The target is replication protein RepA from the TACK group of archaea, possibly just one domain of it. The site combines a face of beta strands with a neighboring helix and nearby loops.

Target sequence: MRISVISEIYPGQKALLIGIVVQSLENYIIVDDGTGKARVYSDQASKFRPKTPVLVAGMVRSAEEGMREIEAEAVVDVSGISLKDLSEVRVLMAKVYDIEREMMRRDVR

The starting binder has 68 residues in three helices: MLEKIRKFAREFARRAKREYHKARKQGDPAVPFVLPIYGLQFFIAVKKNFKSPKERELAYEEFLEGLQ

Predicted starting complex, target first:
């Protein structure tokens, strides 16, 4: 699955995002990836402090008022990644995605 | 050192592949997230364990080869 940007996701899809936590509450975090903000619901939400870079995997529920709402299946602390690393991460993830597509083709038969 | 990098990358890739196929066999709805999460965790692990850009590029290439 490719990493998406917040401005390009829609309700009803699964999404994979990288962004920065800008607010953390008990049951959700607000994540900003430079294209928009997403409210990410998670029972682990309070563990993620503001300014923490995260990977969010989940289901997009809503895009009301221009803010996406996501029910997270996973939120991963990626503090080992700097902003300078994001382009390299996206390149690696695109190659991983291409391999996954080949795995799915081989399994169809 | 090259052997150490290859072994590290290939072991990580083998685990990622195993978990991907396990999740597919079980019909787990998390299947689309398995390889991306492992890939990202691998990227972080490479930065932590190998400091040279050349070593890191080799590690990424070996990881991708191991997934295939």
């Amino acid at each position: 699955m490719r990493i998406s940007v917040i401005s390009e996701i829609y309700p009803g899809q699964k999404a994979l995002l990288i962004g920065i936590v800008v607010q953390s509450l008990e049951n959700y975090i607000i994540v900003d990836d430079g294209t928009g903000k997403a409210r990410v619901y998670s029972d682990q939400a309070s563990k993620f402090r503001p300014k923490t870079p995260v990977l969010v995997a989940g289901m997009v529920r809503s895009a009301e008022e221009g803010m996406r709402e996501i029910e997270a299946e996973a939120v991963v602390d990626v503090s080992g990644i700097s902003l300078k690393d994001l382009s390299e991460v996206r390149v690696l993830m695109a190659k991983v995605y291409d391999i996954e597509r080949e795995m799915m083709r081989r399994d169809v038969r | 050192m090259l052997e150490k990098i290859r072994k590290f990358a290939r072991e990580f890739a083998r685990r990622a592949k195993r978990e991907y196929h396990k999740a597919r066999k079980q019909g787990d709805p998390a299947v689309p997230f398995v390889l991306p999460i492992y890939g990202l965790q691998f990227f972080i692990a490479v930065k932590k364990n190998f400091k040279s850009p050349k070593e890191r590029e080799l590690a990424y290439e070996e990881f991708l080869e191991g997934l295939q």

All structures and binding outcomes here are computed predictions, and none comes from an assay. Each design adds substitutions to the best design so far and is compared with it. Substituted residues always belong to the binder, and the partners they touch belong to the target.

## Design 1

P32K+P36W replaces two second-helix prolines, which rest on target Met1 and Leu16 respectively. The predicted binding verdict is strongly unfavorable. Lys32 pairs with target Glu73 but sits near the positive Lys14, while Trp36 reaches Ile3, Leu16 and Met93. Repulsion and added bulk may outweigh these gains.

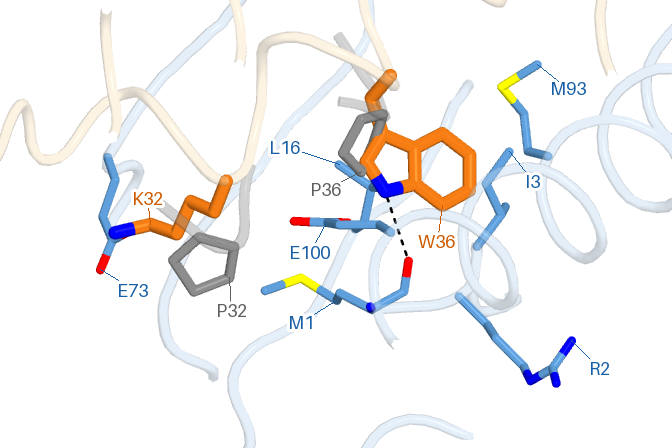
P36W and P32K near target Met1, Leu16 and Glu73, with old side chains gray, new ones orange and target residues blue. In every panel, a dashed line is a polar contact in that particular model; the discussion ignores those that don't recur across predictions.

## Design 2

F33Y+L40Q+F43K alters three hydrophobic residues. Phe33 lies against the target's strands, Leu40 among aliphatic residues including Leu55 and Ile81, and Phe43 along the helix at Val89 and Leu92. Predicted affinity is greatly diminished, and no reliable pose emerges. Burying polar groups on these greasy surfaces is probably costly.

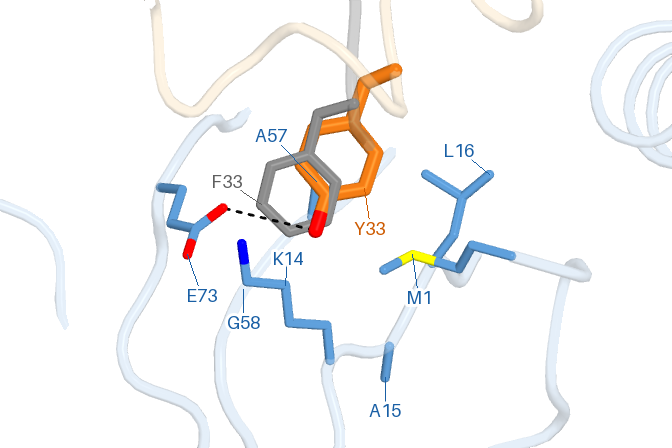
F33Y with target Met1, Lys14, Leu16, Ala57 and Glu73.

## Design 3

In Y20A+F43W, Tyr20 starts on target Glu100 and Met103, and Phe43 on the stretch from Ile81 to Leu92. This variant is predicted to bind less favorably than the best design so far. Ala20 makes no lasting contact, and Trp43 keeps most partners but loses target Glu88. Both lost packing and crowding could contribute.

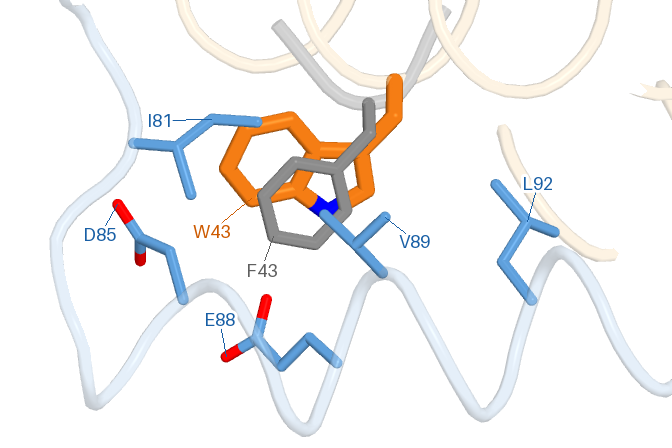
F43W with target Ile81, Asp85, Glu88, Val89 and Leu92.

## Design 4

P29S+Y60I changes loop residue Pro29, whose backbone hydrogen-bonds to target Lys14, and third-helix Tyr60, which rests on Leu92. With this pair, the modelled complex strengthens. Ser29 keeps the backbone bond and adds a hydrogen bond to target Glu73, while Ile60 only grazes Leu92. The new bond may help, although neither substitution is tested alone. Both are carried forward.

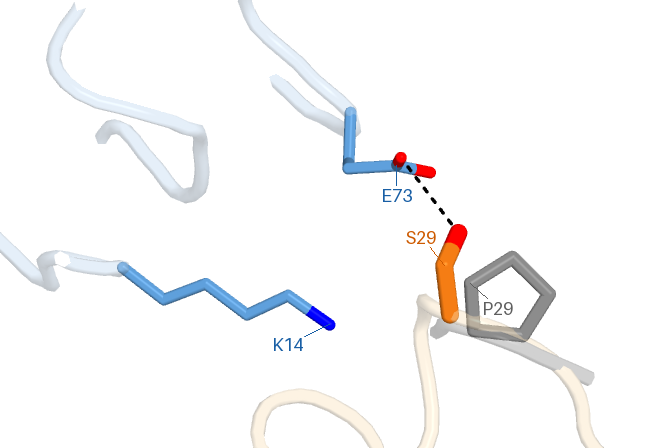
P29S with target Lys14 and Glu73.

## Design 5

A30S+V31F+K47Y changes Ala30 and Val31, which skim target Glu73 and Glu100, and Lys47, which forms a salt bridge with Asp85 and hydrogen-bonds to the Gly80 backbone. The set is predicted to strongly disfavor binding. Phe31 reaches target Met104 and Tyr47 bonds to Glu88, but binder Pro36 leaves target Leu16 and binder Ser29 loses target Glu73. Disturbed contacts with the strands may be the cost.

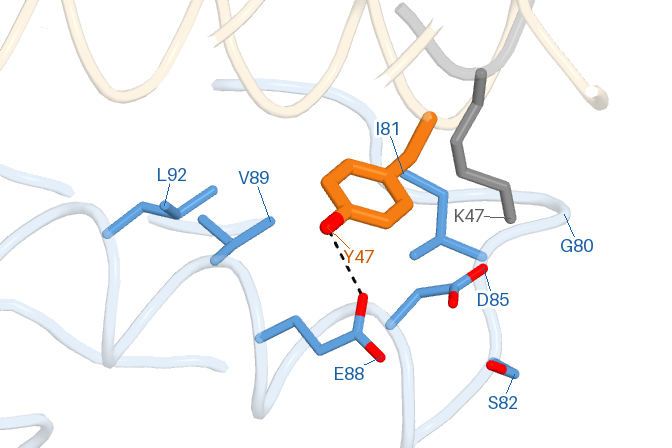
K47Y with target Gly80, Asp85, Glu88 and Val89.

## Design 6

R24E+P32D+L40F replaces Arg24, which forms a salt bridge with target Asp107; Pro32, on Met1 and Lys14; and Leu40, in the aliphatic pocket. The computed verdict is strongly unfavorable. Phe40 reaches more of the pocket and Asp32 pairs with target Lys14. However, Glu24 now faces target Asp107 and Asp32 lies near Glu100, so repulsion is a plausible cause.

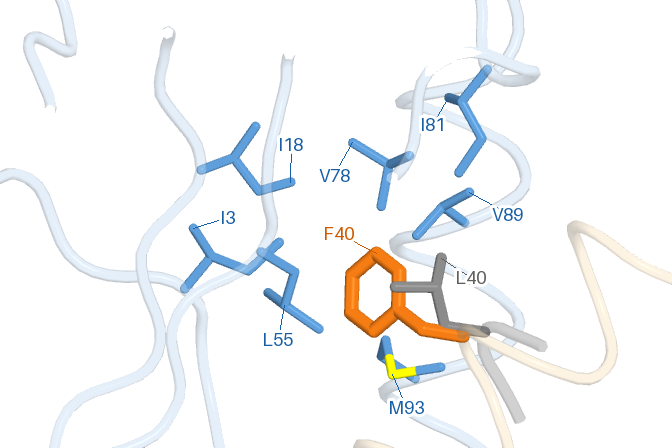
L40F with target Ile3, Ile18, Leu55, Ile81 and Met93.

## Design 7

Y20F+L40W removes a hydroxyl from Tyr20, on target Glu100 and Met103, and enlarges Leu40, on Leu55, Val78, Ile81 and Val89. Predicted affinity falls sharply. Phe20 adds target Met104 and Trp40 adds Met93, while binder Lys47 loses its bond to target Gly80 and binder Lys17 leaves target Met103. The contacts do not readily explain so large a drop, though the indole may fit poorly among its present neighbors.

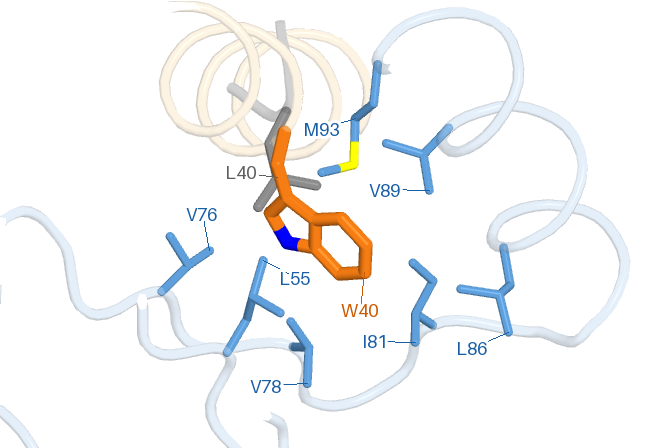
L40W with target Leu55, Val78, Ile81, Val89 and Met93.

## Design 8

P32L+L40P+F43N runs along the second helix, where Pro32 touches target Met1 and Lys14, Leu40 occupies the pocket and Phe43 spans Ile81 to Leu92. In simulations of the complex, the variant is expected to bind far less favorably. Leu32 trades target Met1 for Met104, Pro40 loses Val78 and Ile81, and Asn43 keeps only Val89. Hydrophobic coverage shrinks, and a mid-helix proline probably distorts the backbone too.

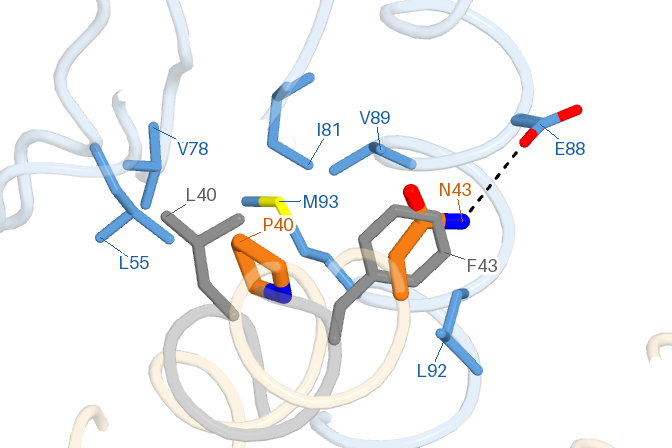
L40P and F43N with target Leu55, Ile81, Val89 and Leu92.

## Design 9

R24A+F33S+F43N shortens Arg24, on target Met104 and Asp107; Phe33, spread over Met1 and the strands; and Phe43, along the helix. The modelled complex weakens greatly. Ala24 hardly reaches target Asp107, Ser33 retains only Leu16, and Asn43 only Val89. These small side chains probably leave too much surface uncovered.

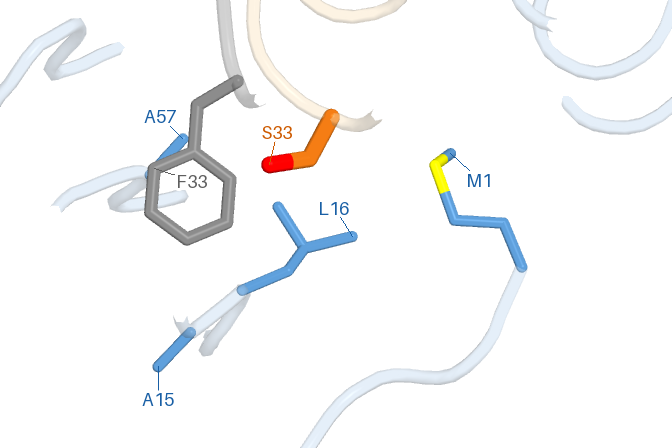
F33S with target Met1, Leu16 and Ala57, the old binder laid onto the new pose.

## Design 10

P32A+L35E+L67S changes Pro32, on target Met1 and Lys14; Leu35, on Glu100 and Met103; and Leu67, on Ile99 and Met103. The combination is predicted to strongly disfavor binding and yields no dependable pose. Placing an acid beside target Glu100 while removing hydrophobic packing is a likely explanation.

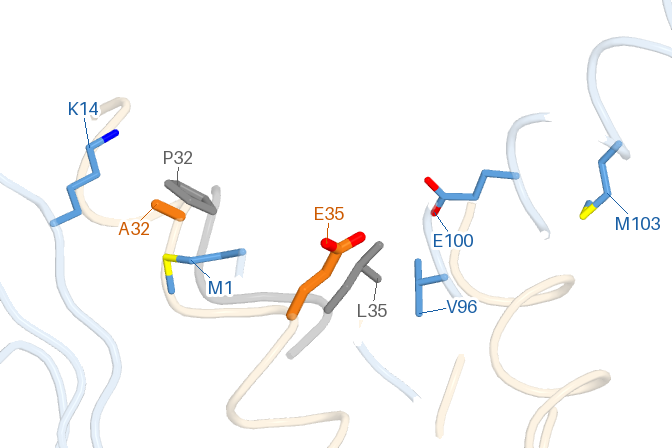
L35E and P32A with target Met1, Lys14, Glu100 and Met103.

## Design 11

M1N+Y20F+A23K changes binder Met1 and Ala23, neither in stable contact with the target, and Tyr20, on Glu100 and Met103. The predicted verdict is favorable. Asn1 and Lys23 also make no lasting contact, while Phe20 settles on target Met103 and Met104. Binder Arg24 exchanges its salt bridge for hydrogen bonds to the backbone of those methionines, which may seat the first helix better. Y20F also appears in design 7, so its effect cannot be separated from its companions. All three substitutions are kept.

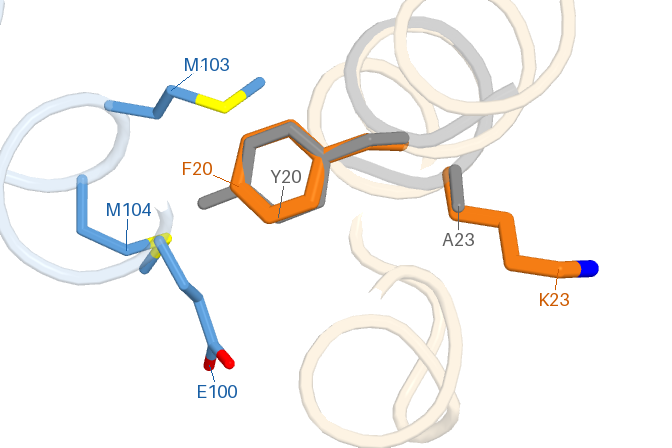
Y20F and A23K with target Glu100, Met103 and Met104.

## Design 12

In P32R+L67E+Q68R, Pro32 starts with packing and a backbone hydrogen bond to target Met1, while Leu67 and Gln68 rest on Ile99. Computed affinity is greatly diminished. Arg32 leaves target Met1 and approaches the like-charged Lys14, Glu67 stays on Ile99, and Arg68 scarcely reaches it. Every replacement of Pro32 so far loses the Met1 contact or the pose itself, suggesting that the ring's shape matters beyond charge.

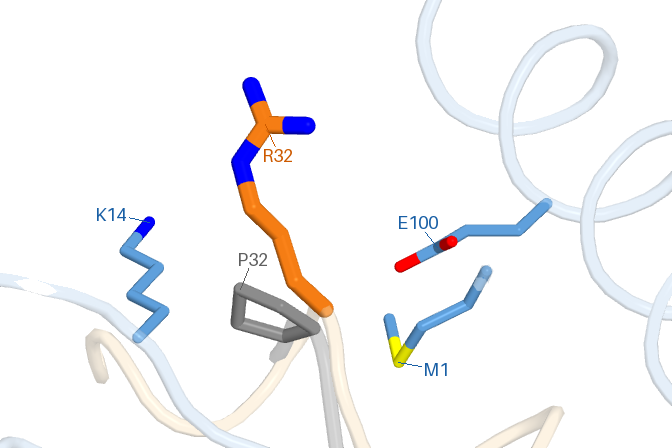
P32R with target Met1, Lys14 and Glu100.

## Design 13

L40W+F43M+K47Y changes successive turns of the second helix. Leu40 touches target Leu55 and Ile81, Phe43 spans Ile81 to Leu92, and Lys47 bonds to Gly80 and Asp85. This variant is predicted to bind more favorably than the best design so far. Trp40 fills the pocket broadly, adding target Ile3, Ile18, Val78, Leu86, Val89 and Met93. Met43 covers target Glu88, Val89 and Leu92, and Tyr47 hydrogen-bonds to Glu88 and the Asp85 backbone. Binder Arg56 also gains a salt bridge with target Glu88.

L40W and K47Y each appear earlier in poorer designs that retain Phe43. Flexible methionine may make room for both rings, though other positions differ too. All three are carried forward.

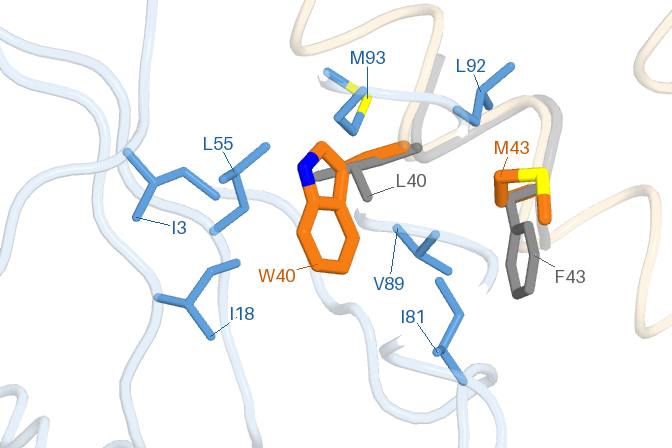
L40W and F43M with target Ile3, Ile18, Leu55, Val89 and Met93.

## Design 14

R24M+R56L+L64I replaces Arg24, bonded to the target backbone at Met103 and Met104; Arg56, paired with Glu88; and Leu64, on Leu92, Lys95 and Ile99. The modelled complex weakens. Met24 rests on target Asp107, Leu56 moves to Val89, and Ile64 loses Leu92. Binder Tyr47 also loses both hydrogen bonds, so the new packing probably fails to replace the polar network.

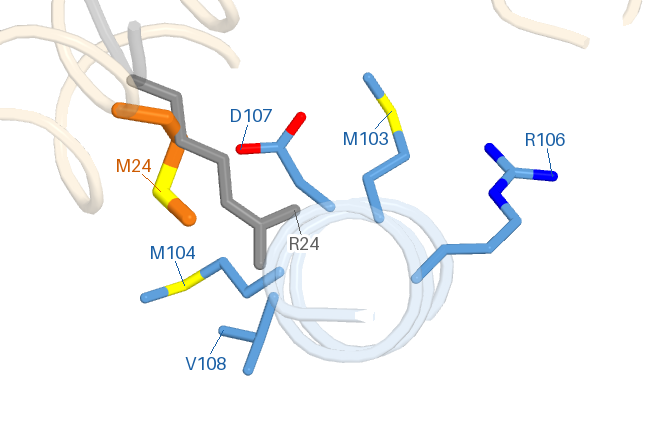
R24M with target Met103, Met104 and Asp107.

## Design 15

F33N+L64Y changes Phe33, on target Met1, Lys14, Ala57, Gly58 and Glu73, and Leu64, on Leu92, Lys95 and Ile99. The pair is predicted to disfavor binding. Asn33 hydrogen-bonds to target Lys14, Glu73 and Glu100, and Tyr64 to the Leu92 backbone, but the pose shifts and binder Arg24 loses its backbone bonds. New hydrogen bonds apparently cannot make up for the lost fit.

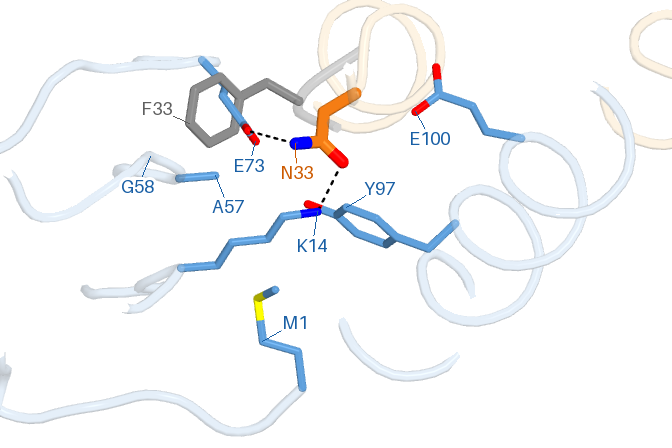
F33N with target Met1, Lys14, Ala57, Glu73 and Glu100.

## Design 16

P36L+L64V enlarges Pro36, on target Leu16, and shortens Leu64, on Leu92, Lys95 and Ile99. The computed verdict is strongly unfavorable. Leu36 moves to target Met1, Val64 only brushes its partners, and the salt bridge between binder Arg56 and target Glu88 disappears. Both substitutions preserve hydrophobicity, so shape is the likely problem.

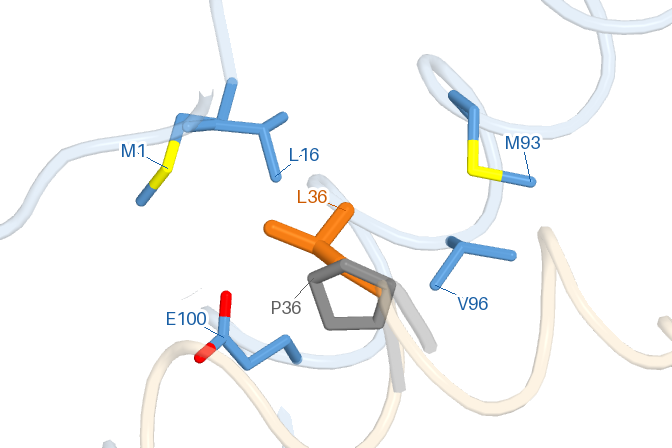
P36L with target Met1, Leu16 and Met93.

## Design 17

R24D+F33M+I44W replaces Arg24, bonded to the target backbone; Phe33, on the strands; and Ile44, on Val78 and Ile81. Predicted affinity drops steeply, with no trustworthy pose. Aspartate cannot donate arginine's hydrogen bonds, methionine lacks the flat ring, and tryptophan may crowd the pocket's rim. Any of these could contribute.

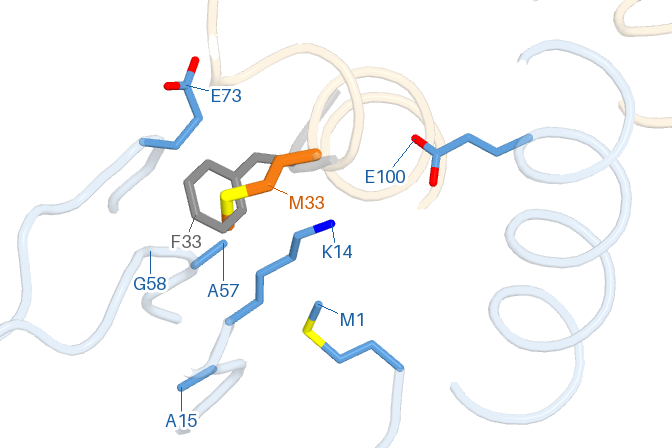
F33M with target Met1, Lys14, Ala57, Gly58 and Glu73.

## Design 18

A30L+L35H+P36V changes Ala30, on target Glu73; Leu35, on Glu100 and Met103; and Pro36, on Leu16. In simulations of the complex, the variant is expected to bind far less favorably. Leu30 adds target Met59 and His35 keeps both partners, but Val36 trades Leu16 for Met93, and binder Phe33 loses target Glu73. The start of the second helix probably sits less snugly.

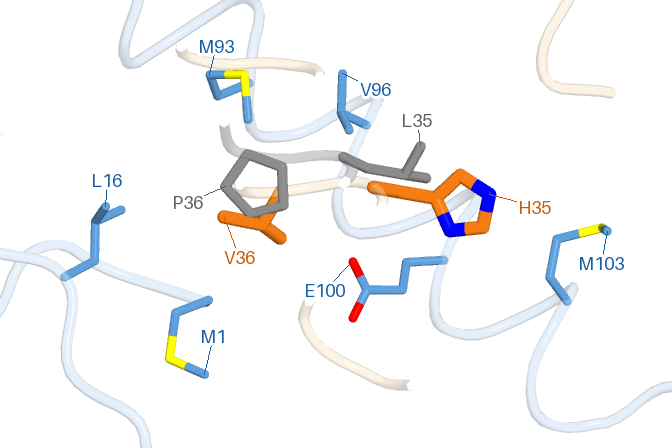
P36V and L35H with target Leu16, Met93, Glu100 and Met103.

## What the target wants

Design 13 is the best overall, with a confidently modelled interface and far better predicted binding than the start. It carries M1N+Y20F+A23K+P29S+L40W+F43M+K47Y+Y60I.

Final sequence: NLEKIRKFAREFARRAKREFHKKRKQGDSAVPFVLPIYGWQFMIAVYKNFKSPKERELAIEEFLEGLQ

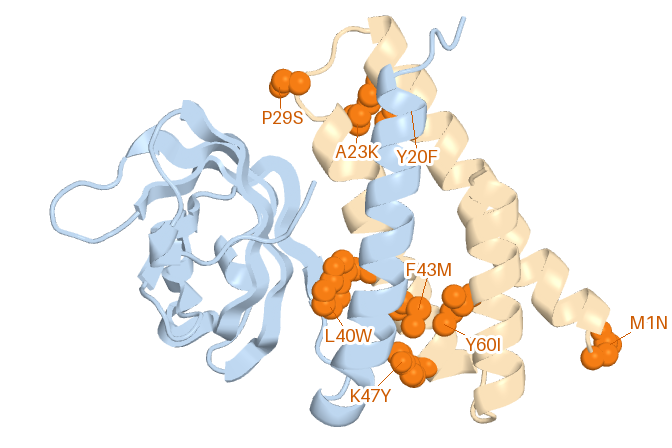
The final complex, with the target pale blue, the binder pale orange and side chains that differ from the start as orange spheres.

The predictions favor a largely hydrophobic second helix, although substitutions are tested only in groups and individual roles remain inferences. Binder Trp40 fills the pocket around target Leu55, Ile81 and Met93, accompanied by flexible Met43 and aliphatic Ile44. Against the strands and target Met1, the preferred arrangement is a flat, nonpolar Phe33 with compact prolines at binder positions 32 and 36.

Along the target helix, the predictions favor binder Phe20 and Leu35 on Met103, and binder Leu64 and Leu67 on Ile99. At the edges they favor hydrogen-bond donors: binder Arg24 for the backbone at Met103 and Met104, and binder Tyr47 and Arg56 for Glu88.

The changes to avoid, by these predictions, are charges at binder position 32, acids at 24 or 35, small or polar residues at 33, 40 and 43, and large rings at 40 while Phe43 remains. Added contacts seldom compensate for disturbing an existing fit.